# Designing a nanobody against an RsiV family protein

This site poses a problem of mixed chemistry: aspartates and glutamates lie among hydrophobic side chains on a surface of loops and short helical stretches. A binder must cover the nonpolar parts without stripping water from charged groups and leaving them unpaired. The target is an RsiV family protein from Acetobacterium wieringae, possibly a single domain of it, and the binder is a 124-residue nanobody.

Target sequence: MTQEQYRYSGGAHGNSEITAHSFGTRTGDELLLGDLLAIPDSQISTKLTAEFQQLKNTDPNYSDIDLTAIAGKLGTNSPYYLTTTGVCVFFNPYEVAPGAVGRVELIIPYTRTDLLVEVETLI

Starting nanobody: QVQLQQSGGGLVQAGGSLRLSCAASGRTYAIRNMGWFRQAPGKEREFVGGIQLRSGTITYADSVRGRFTISRDDAKATVYLQMNSLKPEDTAVYYCATNNRVFFGTSPSDWKIWGQGTQVTVSS

A model of the two together, with the target as the first chain:
Amino acid sequence: MTQEQYRYSGGAHGNSEITAHSFGTRTGDELLLGDLLAIPDSQISTKLTAEFQQLKNTDPNYSDIDLTAIAGKLGTNSPYYLTTTGVCVFFNPYEVAPGAVGRVELIIPYTRTDLLVEVETLI
Amino acid sequence: QVQLQQSGGGLVQAGGSLRLSCAASGRTYAIRNMGWFRQAPGKEREFVGGIQLRSGTITYADSVRGRFTISRDDAKATVYLQMNSLKPEDTAVYYCATNNRVFFGTSPSDWKIWGQGTQVTVSS
């Protein structure tokens, strides 16, 4: 089997090197965040906001993230990229936190089969 | 966890038709792909056709293209295999299967959860 590339589109951001990570296909179709999740589309915001809640509670750098703003922005087409350990869902500075927080990132480990489908290619 | 319950099948004369059903229960929203395989006596399990549930893309094995049709009823979490113009060489145990991969291959090893199997016998 030929290894396929998967691609997604994310937004540009002013102070981060993180952009939409290319996870392309042979057909050129883009994969949305919802395509990688083992979650009904209607539950994406609720389920992932709970993960950001845990970050807010356990990471001193994230004590000031705005969970209401996060919940309002999460959906099937939210920006993400792939890392060696998981899918990173992110917000740019100022989107959901004061500027001092900077970039807000949630890494969903590939071991979270309750949240992620099986992803064929790692970076 | 996902379970698959198959129904349909039986004995039919060549040229006839049958419809197989595969009903999923449990954590069905996590299913990405549904596939049909068949196994004739003394042969390996072979791919018949499959559907990617989010895109609706359907793939058929060449031996059944134009005769078999996959459809679905999302409200019932059920996928169907409509088999028309049946031939004696279509005689086999038919299995449905699922996985939660982004895409699927035609190898049985790509598929994680299997139905119990349904006998289809096509007499001449």
């Amino acid at each position: 089997m030929t290894q396929e590339q998967y691609r997604y589109s994310g937004g540009a951001h002013g102070n981060s090197e993180i952009t939409a990570h290319s996870f392309g296909t042979r057909t050129g179709d883009e994969l949305l965040l919802g395509d990688l999740l083992a979650i009904p589309d209607s539950q994406i915001s609720t389920k992932l906001t709970a993960e950001f809640q845990q970050l807010k509670n356990t990471d001193p750098n994230y004590s000031d993230i705005d969970l209401t703003a996060i919940a309002g922005k999460l959906g099937t087409n939210s920006p993400y990229y792939l890392t060696t350990t998981g899918v990173c869902v992110f917000f740019n500075p100022y989107e959901v936190a004061p500027g001092a927080v900077g970039r807000v990132e949630l890494i969903i480990p590939y071991t979270r089969t309750d949240l992620l489908v099986e992803v064929e290619t790692l970076i | 966890q996902v379970q698959l319950q198959q129904s349909g099948g039986g004995l039919v004369q060549a040229g006839g038709s049958l419809r197989l059903s595969c009903a999923a229960s449990g954590r069905t929203y996590a299913i990405r792909n549904m596939g049909w395989f068949r196994q004739a006596p003394g042969k390996e399990r072979e791919f018949v056709g499959g559907i990617q549930l989010r895109s609706g893309t359907i793939t058929y094995a060449d031996s059944v293209r134009g005769r078999f049709t996959i459809s679905r009823d999302d409200a019932k979490a059920t996928v169907y295999l409509q088999m028309n113009s049946l031939k004696p060489e279509d005689t086999a145990v038919y299995y449905c299967a699922t996985n939660n991969r982004v895409f699927f291959g035609t190898s049985p090893s790509d598929w994680k959860i299997w139905g119990q199997g349904t006998q289809v016998t096509v007499s001449s």

All structures and binding effects here are computed predictions, not laboratory measurements. Numbering runs sequentially along each chain, without an antibody scheme. Mutations are always in the nanobody, and its contact partners are target residues. Each variant is built on and compared with the best design so far, called the reference, and its mutations carry forward only if it takes that place.

## S55R and F103K

S55 in CDR2 and F103 in CDR3 have no assignable contacts, because the starting design lacks a reliable pose. The binding prediction is greatly improved, and this variant becomes the reference.

R55 forms a salt bridge with D35 and a hydrogen bond to the E30 backbone, while K103 grazes E120 and T121. Added positive charge plausibly suits this acidic surface, though neither mutation is isolated.

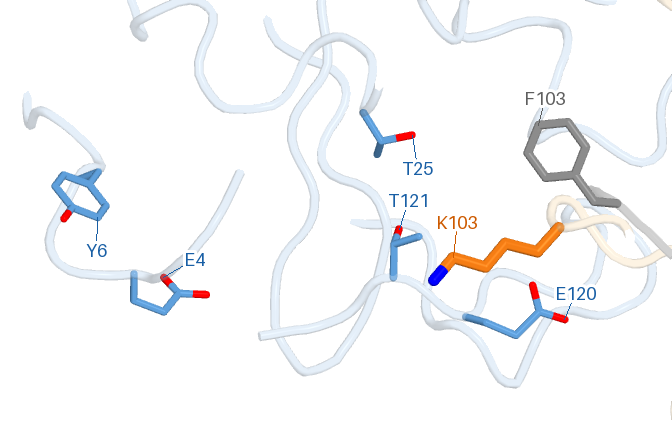
F103K near target E120 and T121, with the old side chain gray, the new one orange and target residues blue. Only one of the repeated predictions is pictured each time, with dashes for its possible hydrogen bonds; the text goes by what most predictions agree on, which may be fewer bonds.

## Y29G and R32Y

In CDR1, Y29 rests against A38, I39 and P40. R32 hydrogen-bonds to the backbone of G34, D35 and L37 and touches V117. The predicted effect on affinity is strongly detrimental.

No dependable pose remains. Glycine offers no ring for packing, and tyrosine cannot reproduce arginine's spread of hydrogen-bond donors, so either could be responsible.

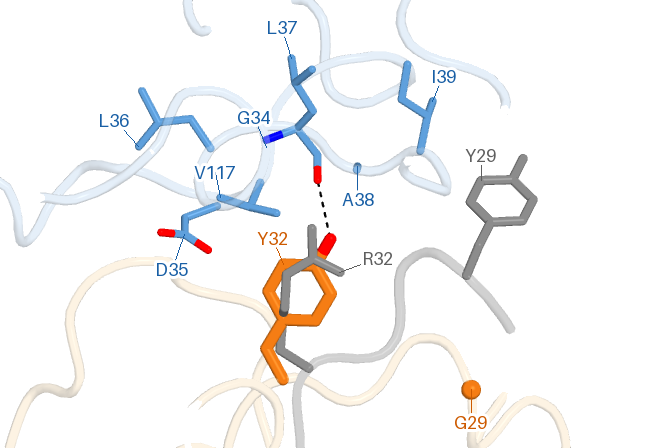
R32Y and Y29G beside target G34 through I39 and V117.

## R55K and N100Y

R55 engages D35 and E30. N100, in CDR3, touches V117 and shares a backbone hydrogen bond with E118. Modelling the pair suggests better binding, making this the reference.

K55 pairs with D29 instead, and Y100 keeps the backbone bond. Elsewhere, R27 loses its bond to the T113 backbone and R101 its salt bridge with E118. The contacts do not readily explain the gain.

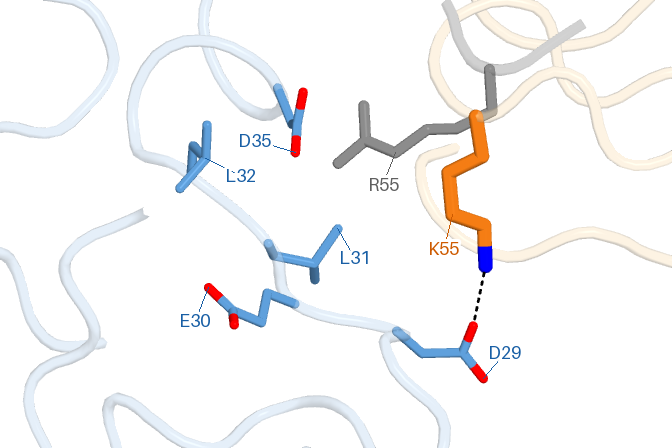
R55K near target D29, E30 and D35.

## Y29D, N99T and K103F

Y29 covers A38 through P40, K103 lies against E120, and N99 in CDR3 has no steady partner. The computed verdict is sharply reduced binding.

The pose becomes uncertain. Losing a ring and making the binder more negative are both plausible costs against an acidic target.

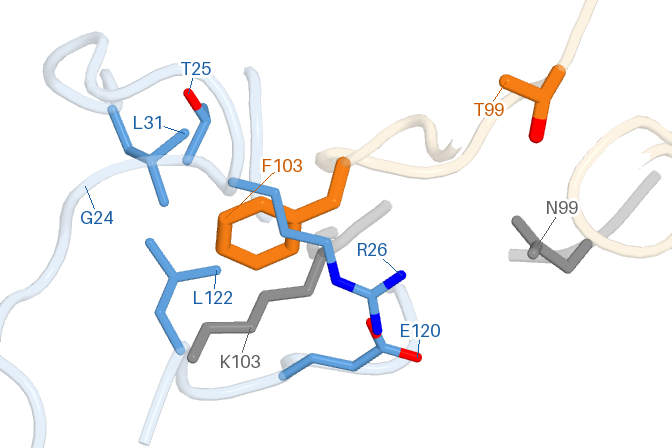
K103F and N99T, with target L31, E120 and L122.

## Y29D, K55I and V102I

Besides Y29 on its patch, this changes K55, paired with D29, and V102, which touches L31 and V119 and bonds backbone to backbone with E118. With these mutations in place, predicted binding is far weaker than for the reference.

The model cannot place the binder confidently. V102I adds little bulk, but its effect cannot be separated from the loss of a ring and a cation.

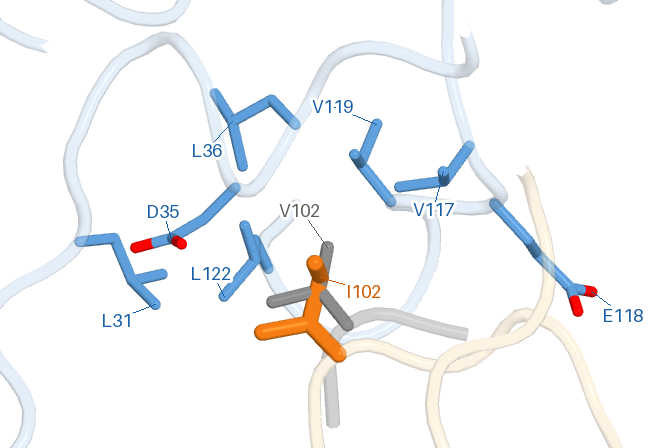
V102I among target L31, V117, E118 and V119.

## R54Y and K55H

R54 in CDR2 forms salt bridges with D35 and D41, and K55 with D29. My read of the prediction is probably a large loss in affinity.

No clear pose emerges. Tyrosine is neutral and histidine mostly so, which likely leaves these aspartates without charged partners.

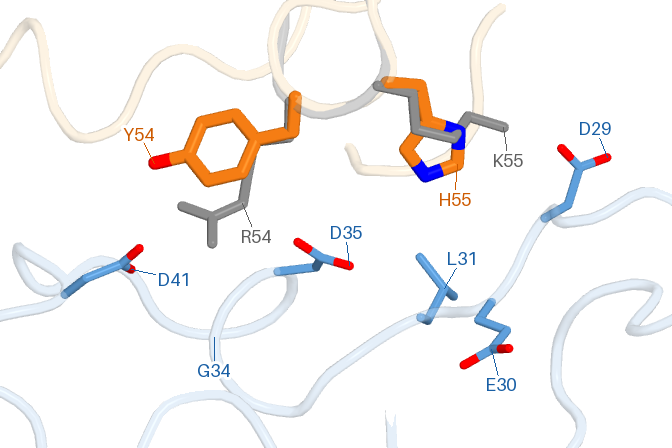
R54Y and K55H laid onto the reference pose near target D29, D35 and D41.

## Y29H and R32Y

Y29 lies on A38 through P40, and R32 bonds to the backbone of G34, D35 and L37. The computed binding call is much weakened.

Placement is unreliable even with a ring at 29. R32Y is common to this variant and the one with Y29G, which casts suspicion on it without isolating it.

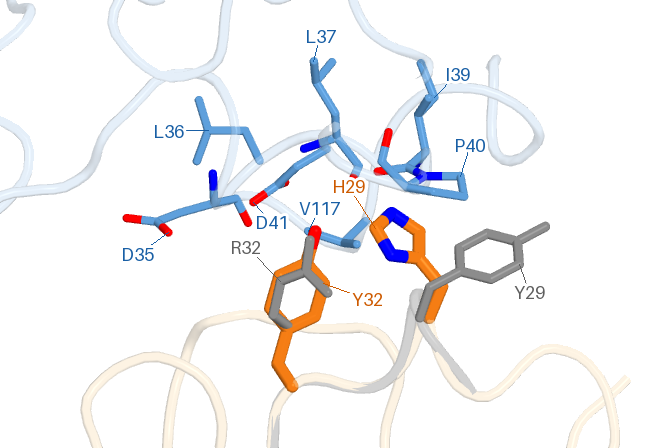
R32Y and Y29H laid onto the reference pose beside target D35 through D41 and V117.

## Y100F and R101G

Y100 bonds to E118 through its backbone, while R101 leans on E118 and pairs with E120. The expected effect on affinity is severely detrimental.

The binder has no settled pose. Y100F removes only a hydroxyl, so R101G, which removes a charge and may loosen the loop, seems the likelier cause.

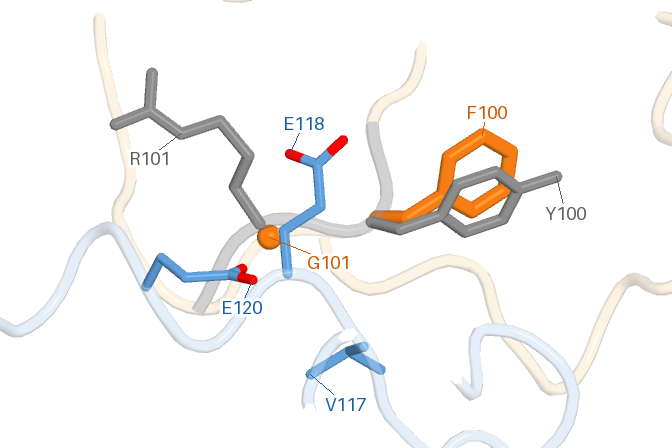
Y100F and R101G near target V117, E118 and E120.

## N99T, Y100N and W111Y

Of these CDR3 residues, only Y100 has a steady contact, its backbone bond with E118. Modelling suggests better binding, and this variant becomes the reference.

The restored N100 keeps that bond, T99 and Y111 make no steady contact, and K112 gains a salt bridge with E118. The benefit may come indirectly through loop shape, and no single mutation can be credited.

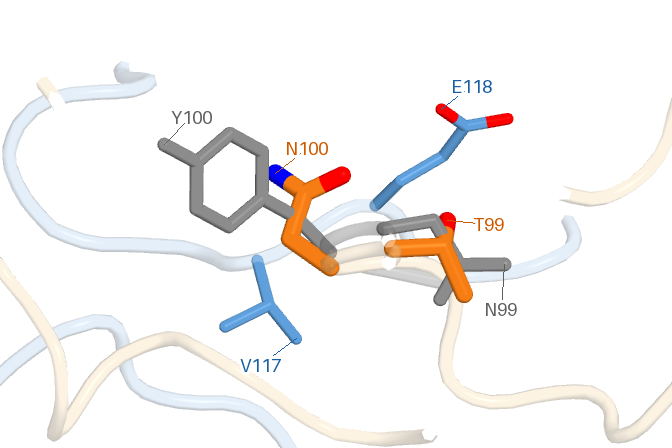
Y100N and N99T near target V117 and E118.

## Y29D, K103F and F104P

Y29 meets A38 through P40, K103 touches E120, and F104 in CDR3 has no regular partner. The predicted verdict is greatly reduced binding.

No trustworthy pose results. Y29D and K103F again make the binder more negative, and proline may also distort CDR3.

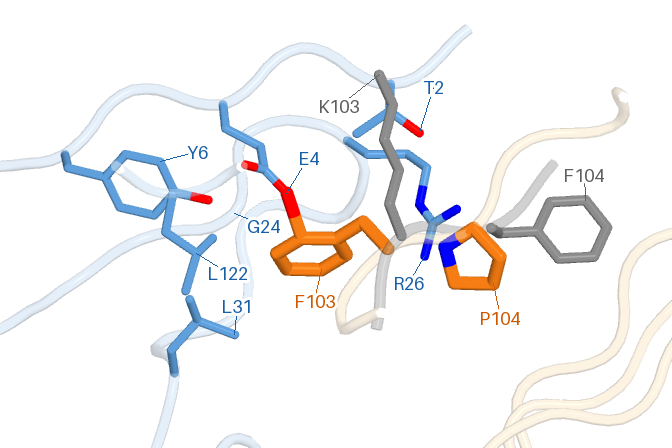
K103F and F104P, with target R26, L31 and L122.

## Y29D and V102A

Y29 covers its nonpolar patch, and V102 touches L31 and bonds to the E118 backbone. With both replaced, modelled binding is far weaker than for the reference.

The pose is again unresolved. Both mutations remove nonpolar surface, probably leaving separate parts of the site poorly covered.

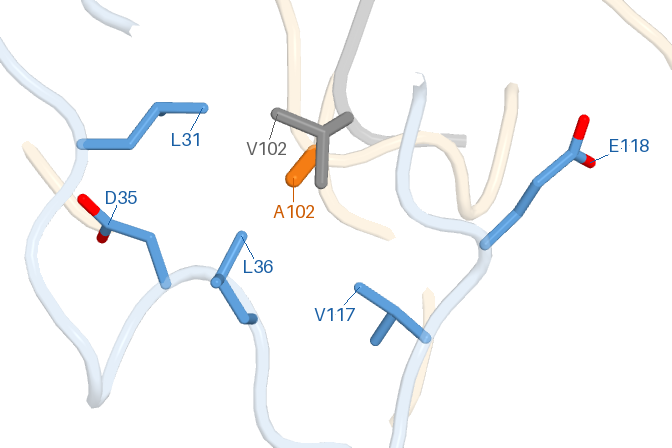
V102A near target L31, V117 and E118.

## R54K, N100A and V102Y

R54 pairs with D35 and D41 and bonds to the G34 backbone. N100 and V102 hold the E118 backbone, with V102 also against L31. I read the prediction as probably a steep drop in affinity.

The model finds no convincing placement. Lysine keeps the charge but may not span arginine's partners, and tyrosine may be too large beside L31.

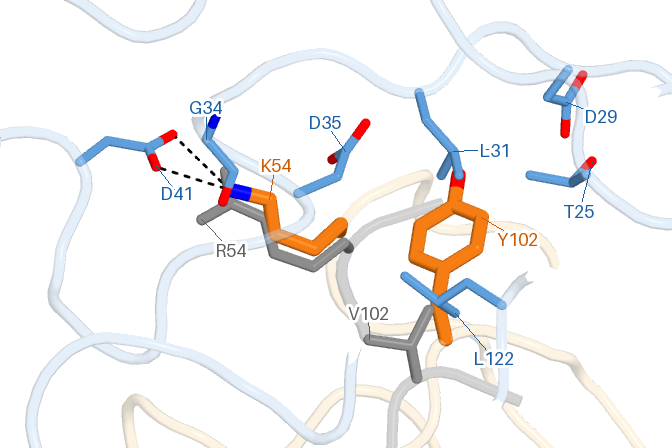
V102Y and R54K near target L31, G34, D35 and D41.

## K55R and V102A

K55 pairs with D29, and V102 contacts L31 and E118. The predicted binding call is greatly weakened.

Here a pose survives. R55 switches to D35, and A102 keeps the backbone bond but loses L31. R32 and R54 lose their bonds to G34, and A30 leaves A38, although R54 still touches G34 and R27 regains T113. Since R55 appears in an earlier reference, the lost valine packing is the stronger suspect.

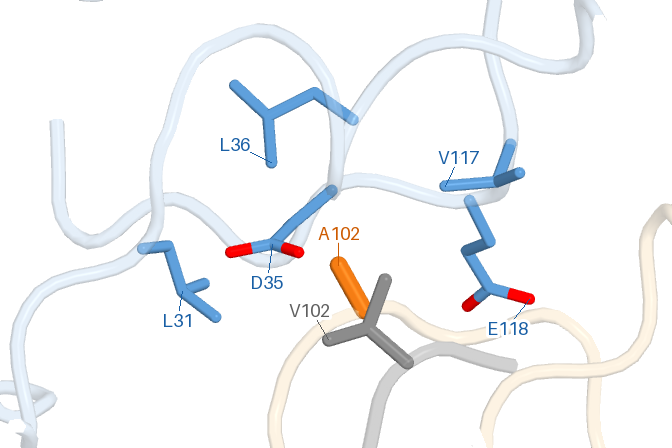
V102A beside target L31, D35, L36 and E118.

## A30V and N100V

A30 in CDR1 touches A38, and N100 bonds to the E118 backbone. The computed effect on affinity is detrimental.

Both valines preserve those contacts, but the K55 salt bridge with D29 disappears. The branched side chains may shift the binder, though the local contacts do not show how.

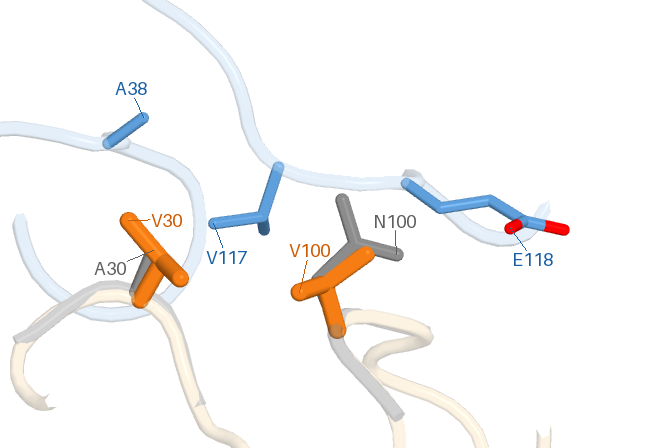
N100V and A30V near target A38, V117 and E118.

## R54N, R101K and V102D

R54 engages G34, D35 and D41, R101 now pairs with E118, and V102 sits against L31. Modelling these mutations suggests far poorer binding.

There is no firm pose. Asparagine gives up the charge at 54, and D102 would put a carboxylate beside a leucine and near target acids, both probably unfavorable.

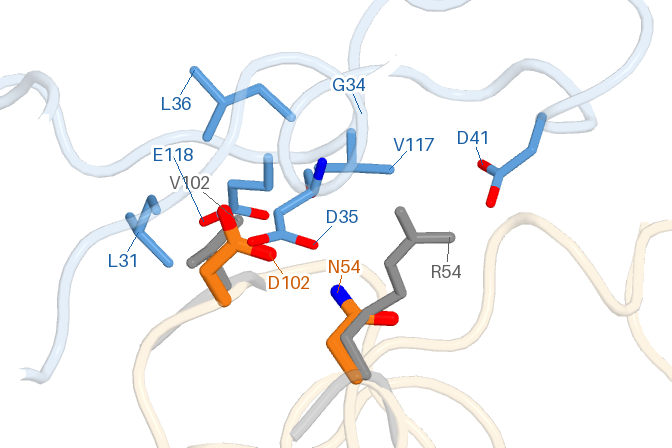
R54N and V102D laid onto the reference pose near target L31, D35, D41 and E118.

## Y29F, R101K and K103N

Y29 rests on A38 through P40, R101 pairs with E118, and K103 touches E120. The modelled verdict is heavily reduced binding.

Confidence in the pose is lost, although two mutations are conservative. The tyrosine hydroxyl, arginine's geometry or the charge at 103 could each matter.

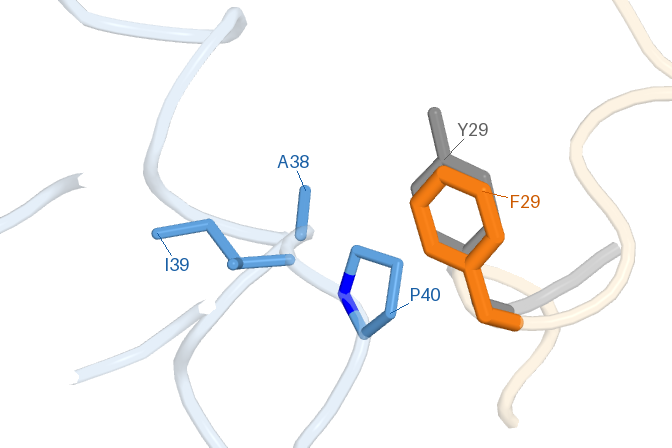
Y29F beside target A38, I39 and P40.

## The resulting design

The best design overall is the N99T, Y100N and W111Y variant. It differs from the start by S55K, N99T, F103K and W111Y, has a confidently modelled interface, and is predicted to bind far better.

Final sequence: QVQLQQSGGGLVQAGGSLRLSCAASGRTYAIRNMGWFRQAPGKEREFVGGIQLRKGTITYADSVRGRFTISRDDAKATVYLQMNSLKPEDTAVYYCATTNRVKFGTSPSDYKIWGQGTQVTVSS

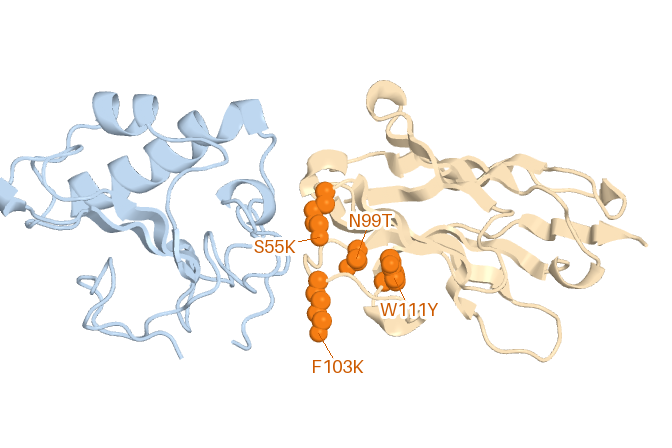
The final complex, with the target pale blue, the binder pale orange and side chains that differ from the start as orange spheres.

## What this target wants

The predictions favor positive side chains facing the target's acids: binder R54 at D35 and D41, K55 at D29, R101 and K112 at E118, and K103 beside E120. They also favor binder R32 as a donor to the backbone of G34, D35 and L37.

For packing, they favor binder Y29 over A38 through P40, a small A30 against A38, and V102 against L31. Binder positions 100 and 102 hold E118 through backbone bonds, and 100 accommodates asparagine or tyrosine.

The changes to avoid are acids at binder 29 or 102, removing cations, and resizing V102. Even swapping R54 or R101 for lysine appears only in variants predicted to bind far worse. Because every variant combines mutations, these preferences for individual positions remain inferences.